# Substitutions in a minibinder against an EVE domain-containing protein

The target was an EVE domain-containing protein from an Acidimicrobiales bacterium.

Target sequence: MSDELTVEEYYARVLITATTGGFMSGWTLGTNYRQMGAGDEVFVHRHGGFGGIVAHGFAVCDPYPGDDDGIEVDEASNDSWWIQVAWSLCKPLEVRLRPEQLAEIAPVTFGAPIRASGHRVDAEEADALRHAFYD

Starting binder sequence: SPSLQDVLLELMDVFIENTDDGDFTEGDIETIVNEVRERMGGLTDQQIEIAREILRGILVLKQRNPDEFQQMLPQFRAMYERRQAAKAAAQ

The predicted pose of the binder on its target:
């Protein structure tokens, strides 16, 4: 999971998505980057003390290798992968979908620990998550 | 109490009204928060803290990525102007 966004940097995105309806930014991917592609629905799942689903959007490109700033570099020299995401909504952390809610909404996906980003969610659970997130 | 969406829209309005060409500093944060509280009434402690966190985030954005900050301002101002026009038309 990328740690580039501090809590403060994340909160700037909360206002613009809530008021203007969208915001595009790069997002780093973990070891499952090959499982993502242009057009895919993206939910951001955080771990730890602010665990839960905090943001929703859509990938607008296939993953590409990049440095810490997301600038494209040769694949052989890179250990970070990125996508560009059109964010539809970034919630304040205080009103995120919390881990206990996730286990109820999407028990197949969240009934076991998720170790890496890019974990696929079946269509029925993705639909349930989307409705809960925007409720 | 007001919905969170209404709080965020009012926060954007007050932010735009209290910043001139991106002149936003840490000293403005509580001024803006208090104005939102005065306009809306009945805000929860959580809503107030969310407003503070957003303004701190915008300040950090301005400090660390001023070009991105300057690109956001026209988007906020456009929404602000649409909201003011809609309020005027509703009267």
């Amino acid at each position: 999971m990328s740690d580039e966004l501090t809590v403060e940097e994340y909160y700037a995105r909360v206002l613009i998505t809530a008021t203007t309806g969208g915001f595009m930014s790069g997002w780093t991917l973990g070891t499952n980057y090959r499982q993502m592609g242009a057009g895919d629905e993206v939910f951001v799942h955080r771990h730890g003390g602010f665990g839960g689903i905090v943001a929703h959007g859509f990938a607008v490109c296939d993953p590409y290798p990049g440095d810490d700033d997301g600038i494209e570099v040769d694949e052989a020299s890179n250990d970070s992968w990125w996508i560009q995401v059109a964010w539809s909504l970034c919630k304040p952390l205080e009103v995120r979908l919390r881990p206990e809610q996730l286990a109820e909404i999407a028990p197949v996906t969240f009934g076991a620990p998720i170790r890496a980003s890019g974990h696929r969610v079946d269509a029925e659970e993705a639909d349930a998550l989307r409705h809960a997130f925007y409720d | 109490s007001p919905s969170l969406q209404d709080v965020l829209l009012e926060l954007m309005d007050v932010f735009i009204e209290n910043t001139d060409d991106g002149d936003f500093t840490e000293g403005d944060i509580e001024t803006i928060v208090n104005e939102v509280r005065e306009r809306m009434g009945g805000l929860t402690d959580q809503q107030i803290e969310i407003a503070r966190e957003i303004l701190r985030g915008i300040l950090v954005l301005k400090q660390r990525n001023p070009d991105e900050f300057q690109q956001m301002l026209p988007q906020f101002r456009a929404m602000y102007e649409r909201r003011q026009a809609a309020k005027a038309a509703a009267q």

All structures and outcomes were computed, and none was confirmed by experiment.

## 1. L8A/L9F/L11G/M79L

The L8A/L9F/L11G/M79L variant was predicted to bind much more weakly than the starting design. Binder Leu8 had rested against target Ala18, binder Leu9 and Met79 against target Thr19, and binder Leu11 had grazed target Leu15. The variant could not be placed reliably and was discarded. Lost nonpolar bulk and a glycine within helix 1 may both have contributed.

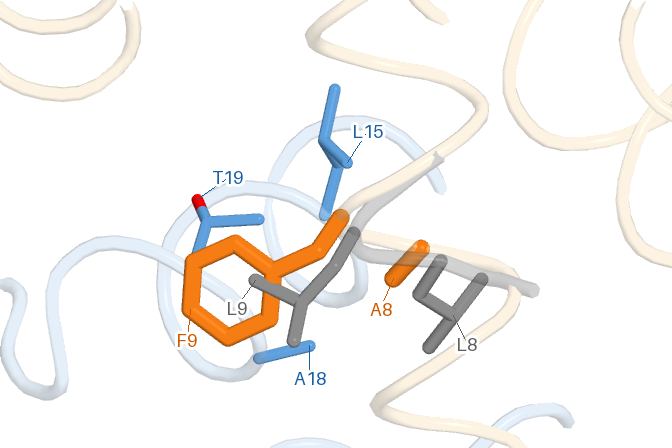
L8A and L9F beside target Leu15, Ala18 and Thr19, with old side chains gray, new ones orange and target residues blue. Each close-up shows one of several predicted models, with close polar atoms joined by dashes; only those that persist from model to model count as bonds in the text.

## 2. Q5M/L8K/Q75N/F76M

Once Q5M/L8K/Q75N/F76M was introduced, predicted binding became far weaker. Binder Gln5 had hydrogen-bonded to the backbone of target Ala18, and binder Phe76 had covered target Leu15 and Ile16. No dependable complex emerged, so the starting design was retained. Possible causes included the loss of the aromatic ring and the charge replacing binder Leu8.

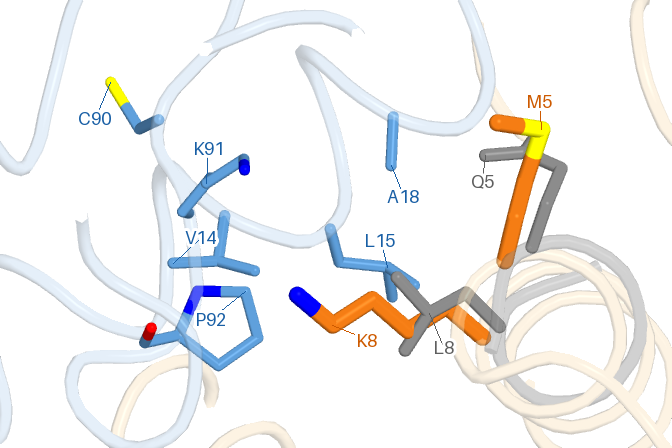
L8K and Q5M near target Leu15, Ala18 and Pro92, with the variant superposed on the earlier pose.

## 3. L4M

L4M alone made the modelled binding much worse and was rejected. Binder Leu4 had lain against target Pro92, whereas the methionine variant had no well-defined position on the target. A branched leucine may fit the proline ring better than a flexible chain of similar hydrophobicity.

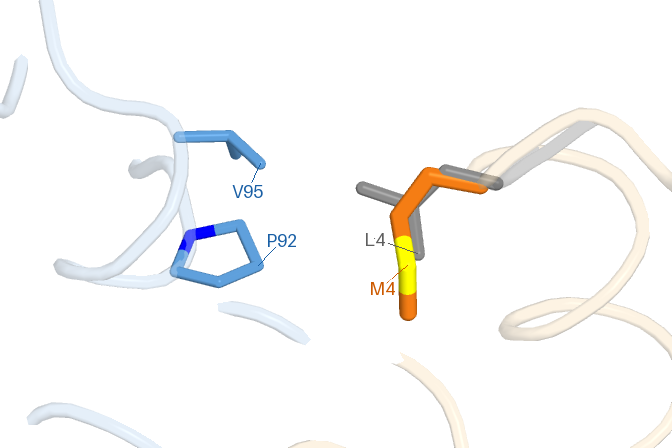
L4M beside target Pro92 and Val95.

## 4. L4V/L9E/M12F/R64L

L4V/L9E/M12F/R64L was classed as strongly reducing predicted affinity. Originally, binder Leu4 met target Pro92, binder Leu9 and Met12 met target Thr19, and binder Arg64 formed a salt bridge with target Glu9. The variant's placement was uncertain, and it was dropped. Leucine cannot form that bridge, and glutamate may have suited the threonine's methyl group poorly, but neither effect was isolated.

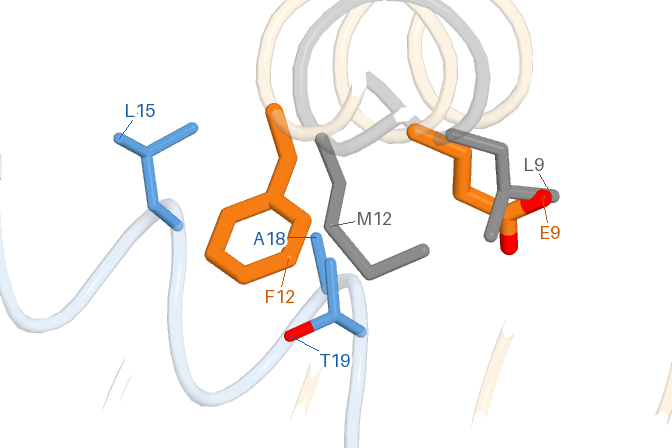
M12F and L9E near target Leu15, Ala18 and Thr19.

## 5. Q75L

The Q75L variant and the starting design were predicted to bind about equally well. Binder Gln75 had only brushed target Ile16 and Thr20. Leucine settled against that threonine, and binder Ile54 gained contact with target Tyr11. The added packing brought no evident benefit, and the substitution was not kept.

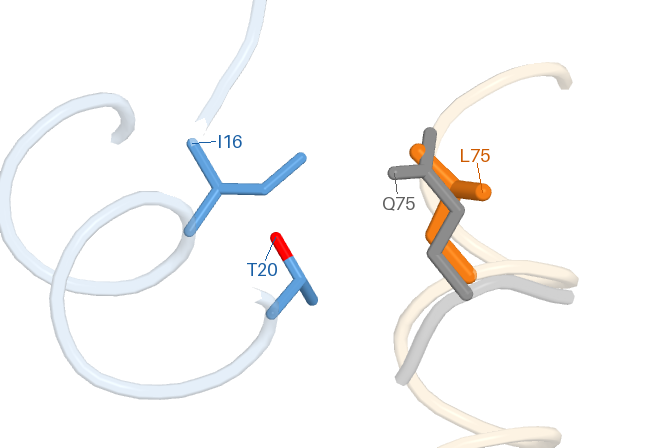
Q75L beside target Ile16 and Thr20.

## 6. Q75Y

With Q75Y, the design became a weaker binder in the prediction. The glutamine's light contact with target Ile16 and Thr20 gave way to an unresolved binding mode, and the variant was set aside. Since leucine had been tolerated, the larger, rigid ring was a likelier cause than loss of the amide.

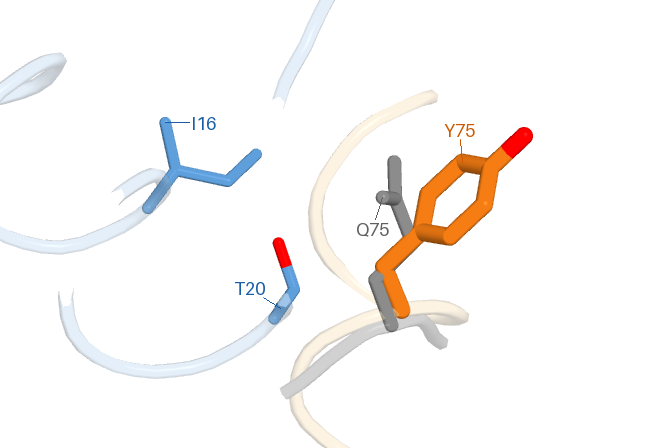
Q75Y beside target Ile16 and Thr20.

## 7. L8F/L11F/R64K/M72F

L8F/L11F/R64K/M72F made computed binding much worse. Binder Leu8 and Leu11 had faced target Ala18 and Leu15, respectively, and binder Met72 had touched target Ile16 and Phe23. Three new rings may have crowded these surfaces, although no trustworthy arrangement was obtained to show it. The starting design remained the best design so far.

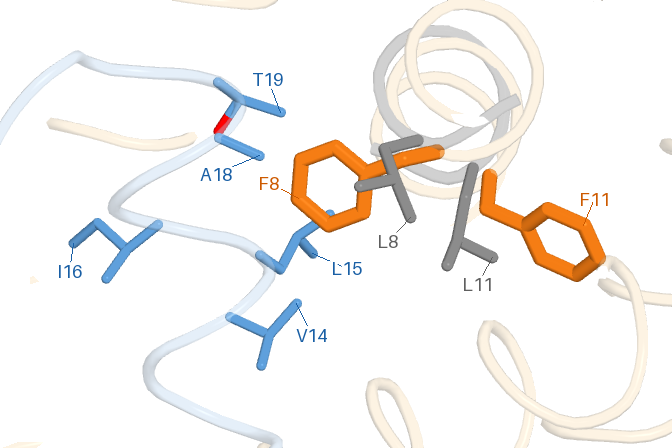
L8F and L11F near target Leu15 and Ala18, with the variant superposed on the earlier pose.

## 8. L8T

L8T was predicted to be strongly affinity-reducing and was not retained. Binder Leu8 had contacted target Ala18, but with threonine the binder could not be positioned with confidence. Threonine is shorter, more polar and less favorable in a helix, so it may have weakened both the packing and helix 1 itself.

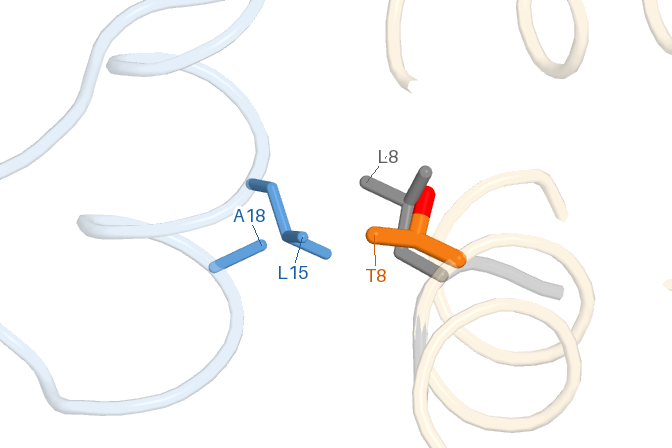
L8T beside target Leu15 and Ala18.

## 9. L9I/E68D/M72P/F76G

Against the starting design, the L9I/E68D/M72P/F76G variant was expected to bind far more weakly. Binder Met72 and Phe76 had together covered target Leu15, Ile16 and Phe23. Proline and glycine removed much of that nonpolar bulk and probably destabilized helix 4. The variant yielded no credible complex and was discarded.

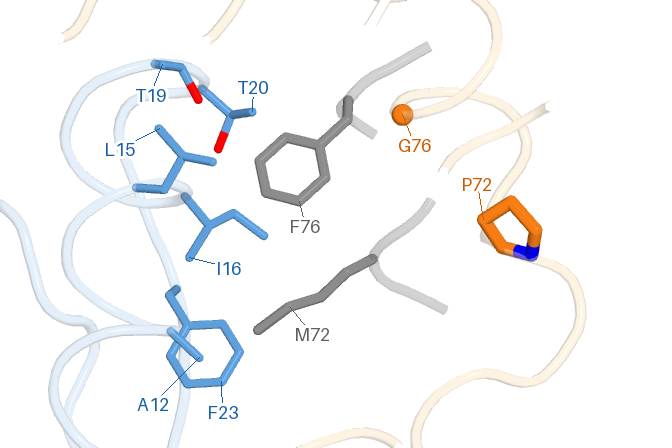
F76G and M72P near target Leu15, Ile16 and Phe23, with the variant superposed on the earlier pose.

## 10. L8F/E53F/L61Y/R64S

Introducing L8F/E53F/L61Y/R64S weakened predicted binding, and the binder adopted a different pose. Binder Glu53 had lain against target Tyr11, whereas the new phenylalanine met target Thr17, Gly21, Gly22 and Ser88, with a hydrogen bond between its backbone and that of Gly22. Binder residue 8 moved from target Ala18 to Gly39, Phe58 and Val60, and binder residue 61 from target Ala12 to Met24. The salt bridge to target Glu9 was lost. The new contacts apparently did not compensate for the old, and the variant was dropped.

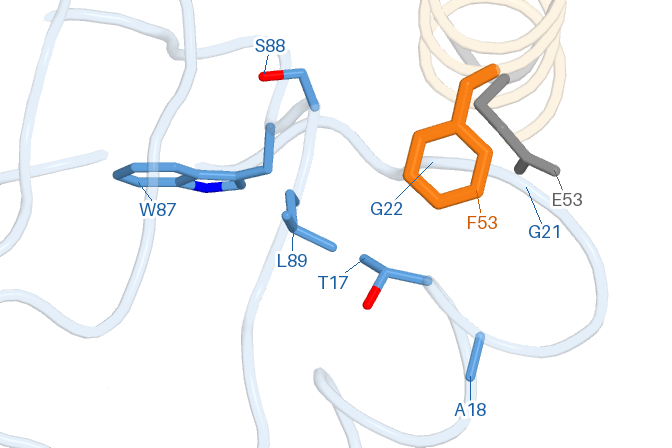
E53F near target Thr17, Gly22 and Ser88, with the earlier binder superposed on the variant's pose.

## 11. E49D/L61M/R64K/E68L

E49D/L61M/R64K/E68L made the design bind much worse in the model and was rejected. Binder Leu61 had touched target Ala12 and binder Arg64 had paired with target Glu9, while the two replaced glutamates had made little or no contact. Without a reliable structure for the variant, the contacts did not explain so large a loss.

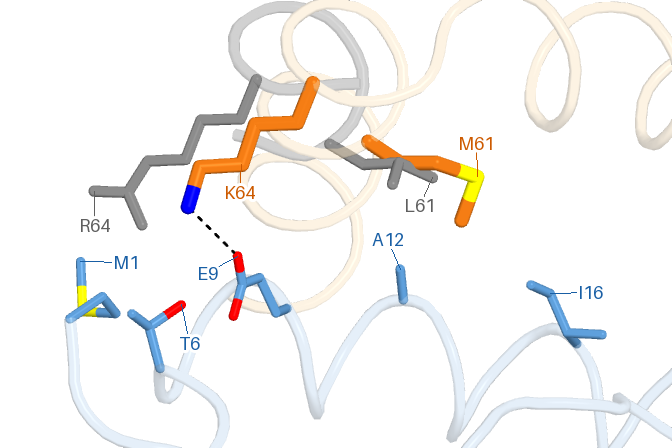
R64K and L61M near target Glu9 and Ala12.

## 12. L8M/L9E/R64M/F76P

L8M/L9E/R64M/F76P was classed as sharply lowering computed affinity. The original side chains had engaged target Ala18, Thr19, Glu9, Leu15 and Ile16, and their replacements could not be located with any certainty. A proline within helix 4 and the loss of a salt bridge were plausible contributors. The starting design was again retained.

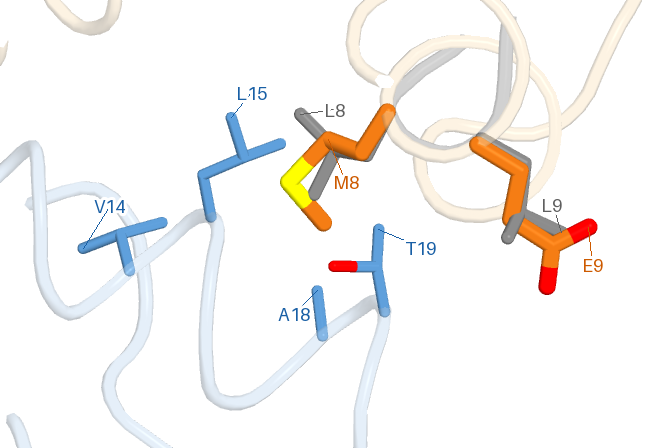
L8M and L9E near target Leu15, Ala18 and Thr19.

## 13. E53K

The E53K variant was predicted to bind more tightly than the starting design and became the best design so far. Lysine preserved the glutamate's packing against target Tyr11 and added a salt bridge to target Glu94, probably turning repulsion into attraction. Elsewhere, binder Ile54 gained contact with target Tyr11, binder Met72 reached target Ala12, and binder Glu68 formed a salt bridge with target Arg13.

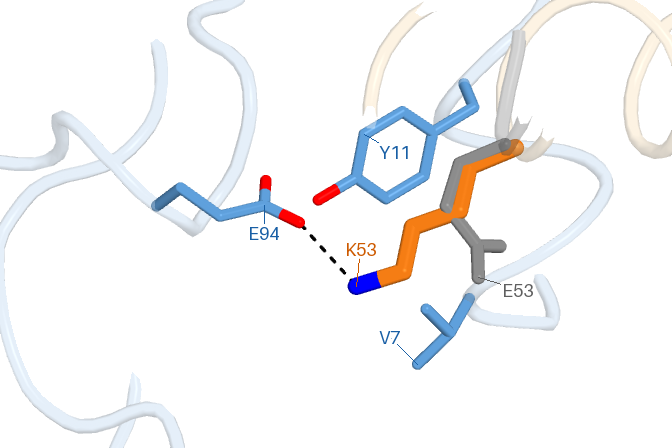
E53K beside target Val7, Tyr11 and Glu94.

## 14. M12A/I58Y/R64H/F76R

Once M12A/I58Y/R64H/F76R was added to the E53K design, predicted binding became far weaker. Binder Met12 and Phe76 had shared target Leu15, binder Ile58 had met target Ala12, and binder Arg64 had paired with target Glu9. The variant found no convincing binding mode and was discarded. Removing bulk and adding charge over a nonpolar patch may have been responsible.

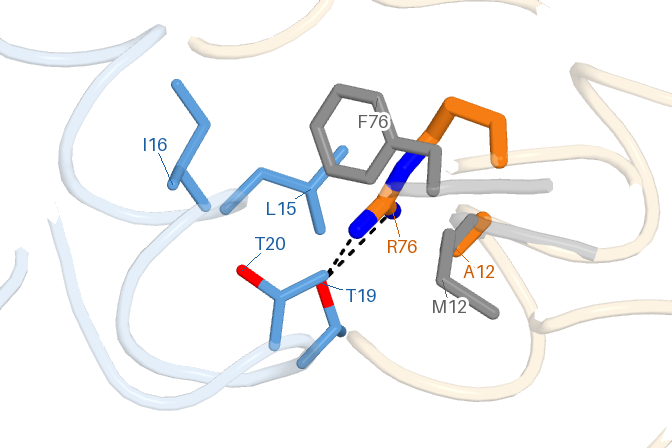
F76R and M12A near target Leu15, Ile16 and Thr19.

## 15. G57I

G57I made modelled binding much worse than that of the E53K design and was not kept. Binder Gly57 had skimmed target Glu8, Glu9 and Ala12. Isoleucine instead met target Gly22, Phe23, Met24 and Ala86 in a different pose. The lack of a side chain probably let helix 3 approach the target closely, leaving no room for a branched residue.

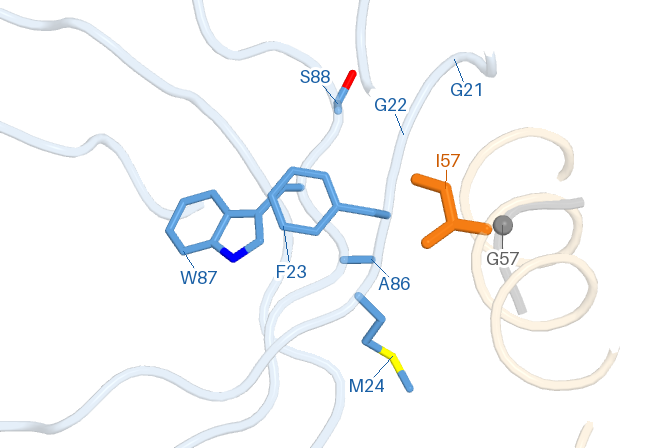
G57I near target Gly22, Phe23, Met24 and Ala86, with the earlier binder superposed on the variant's pose.

## 16. I58L

I58L was predicted to be affinity-enhancing and was carried forward with E53K. Both isomers rested against target Ala12, but binder Met72 now also touched target Arg13, and binder Gln75 hydrogen-bonded to target Thr20. Moving the side-chain branch away from the backbone may have let helix 4 settle more closely on the target.

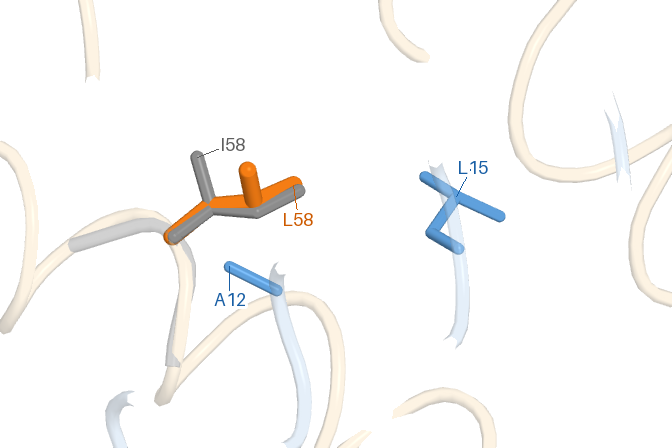
I58L beside target Ala12 and Leu15.

## 17. Q5N

The Q5N variant was expected to bind about as well as the E53K/I58L design, and it was not adopted. Binder Gln5 had hydrogen-bonded to the backbone of target Ala18, whereas the shorter asparagine made no persistent contact. That bond therefore seemed to contribute little.

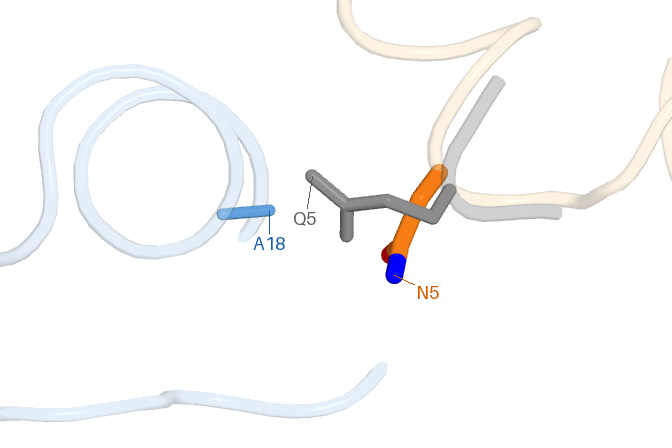
Q5N beside target Ala18.

## 18. M12L/D23N/L61T/L73Y

With M12L/D23N/L61T/L73Y added, the E53K/I58L design became a tighter binder in the prediction, and all four substitutions were kept. Binder Leu12 retained the methionine's contact with target Thr19 but not Leu15. Binder Leu61 had leaned on target Glu9, whereas threonine only grazed target Glu9 and Ala12, and binder Val60 gained contact with that glutamate. Binder positions 23 and 73 had no lasting target contact before or after. The contacts did not clearly explain the gain, and no single substitution could be credited.

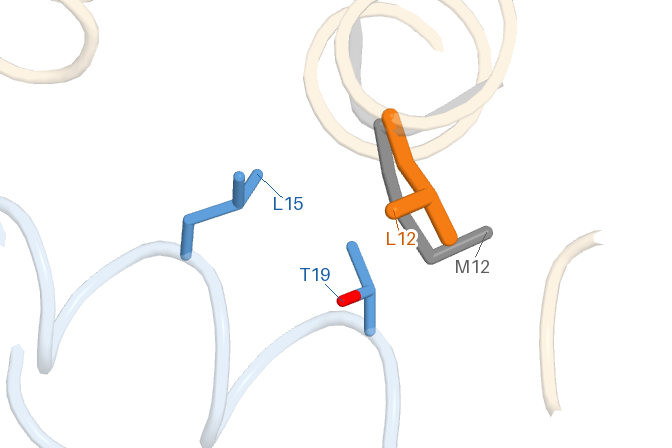
M12L beside target Leu15 and Thr19.

## The final design and the target's preferences

The best design overall carried M12L/D23N/E53K/I58L/L61T/L73Y. It had a confidently modelled interface and was predicted to bind far better than the starting design.

Final binder sequence: SPSLQDVLLELLDVFIENTDDGNFTEGDIETIVNEVRERMGGLTDQQIEIARKILRGLLVTKQRNPDEFQQMYPQFRAMYERRQAAKAAAQ

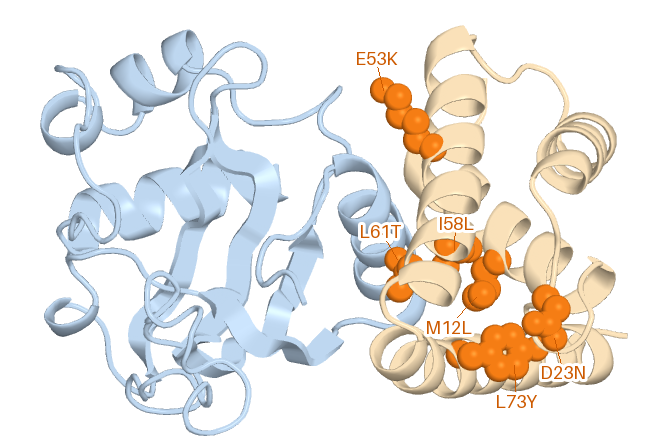
The final complex, with the target pale blue, the binder pale orange and side chains that differ from the start as orange spheres.

The predictions favored nonpolar side chains along the target helix from Tyr11 to Thr19. Binder Leu8, Ile54 and Phe76 covered target Leu15, binder Leu9, Leu12 and Met79 met target Thr19, and binder Met72 reached target Ile16 and Phe23. Single substitutions supported leucine over methionine at binder position 4, beside target Pro92, over threonine at position 8, and over isoleucine at position 58, facing target Ala12. Support for the other nonpolar positions was less direct.

Around this core, the predictions favored complementary charges, most clearly binder Lys53 opposite target Glu94. The final model also paired binder Arg56 with target Glu8 and binder Glu68 with target Arg13, while binder Gln71 and Gln75 hydrogen-bonded to the backbone of target Met24 and Gly22, respectively. The predictions argued against a bulky replacement for binder Gly57, against tyrosine at binder position 75 and, from combined substitutions only, against introducing charges or helix-breaking residues into the nonpolar face.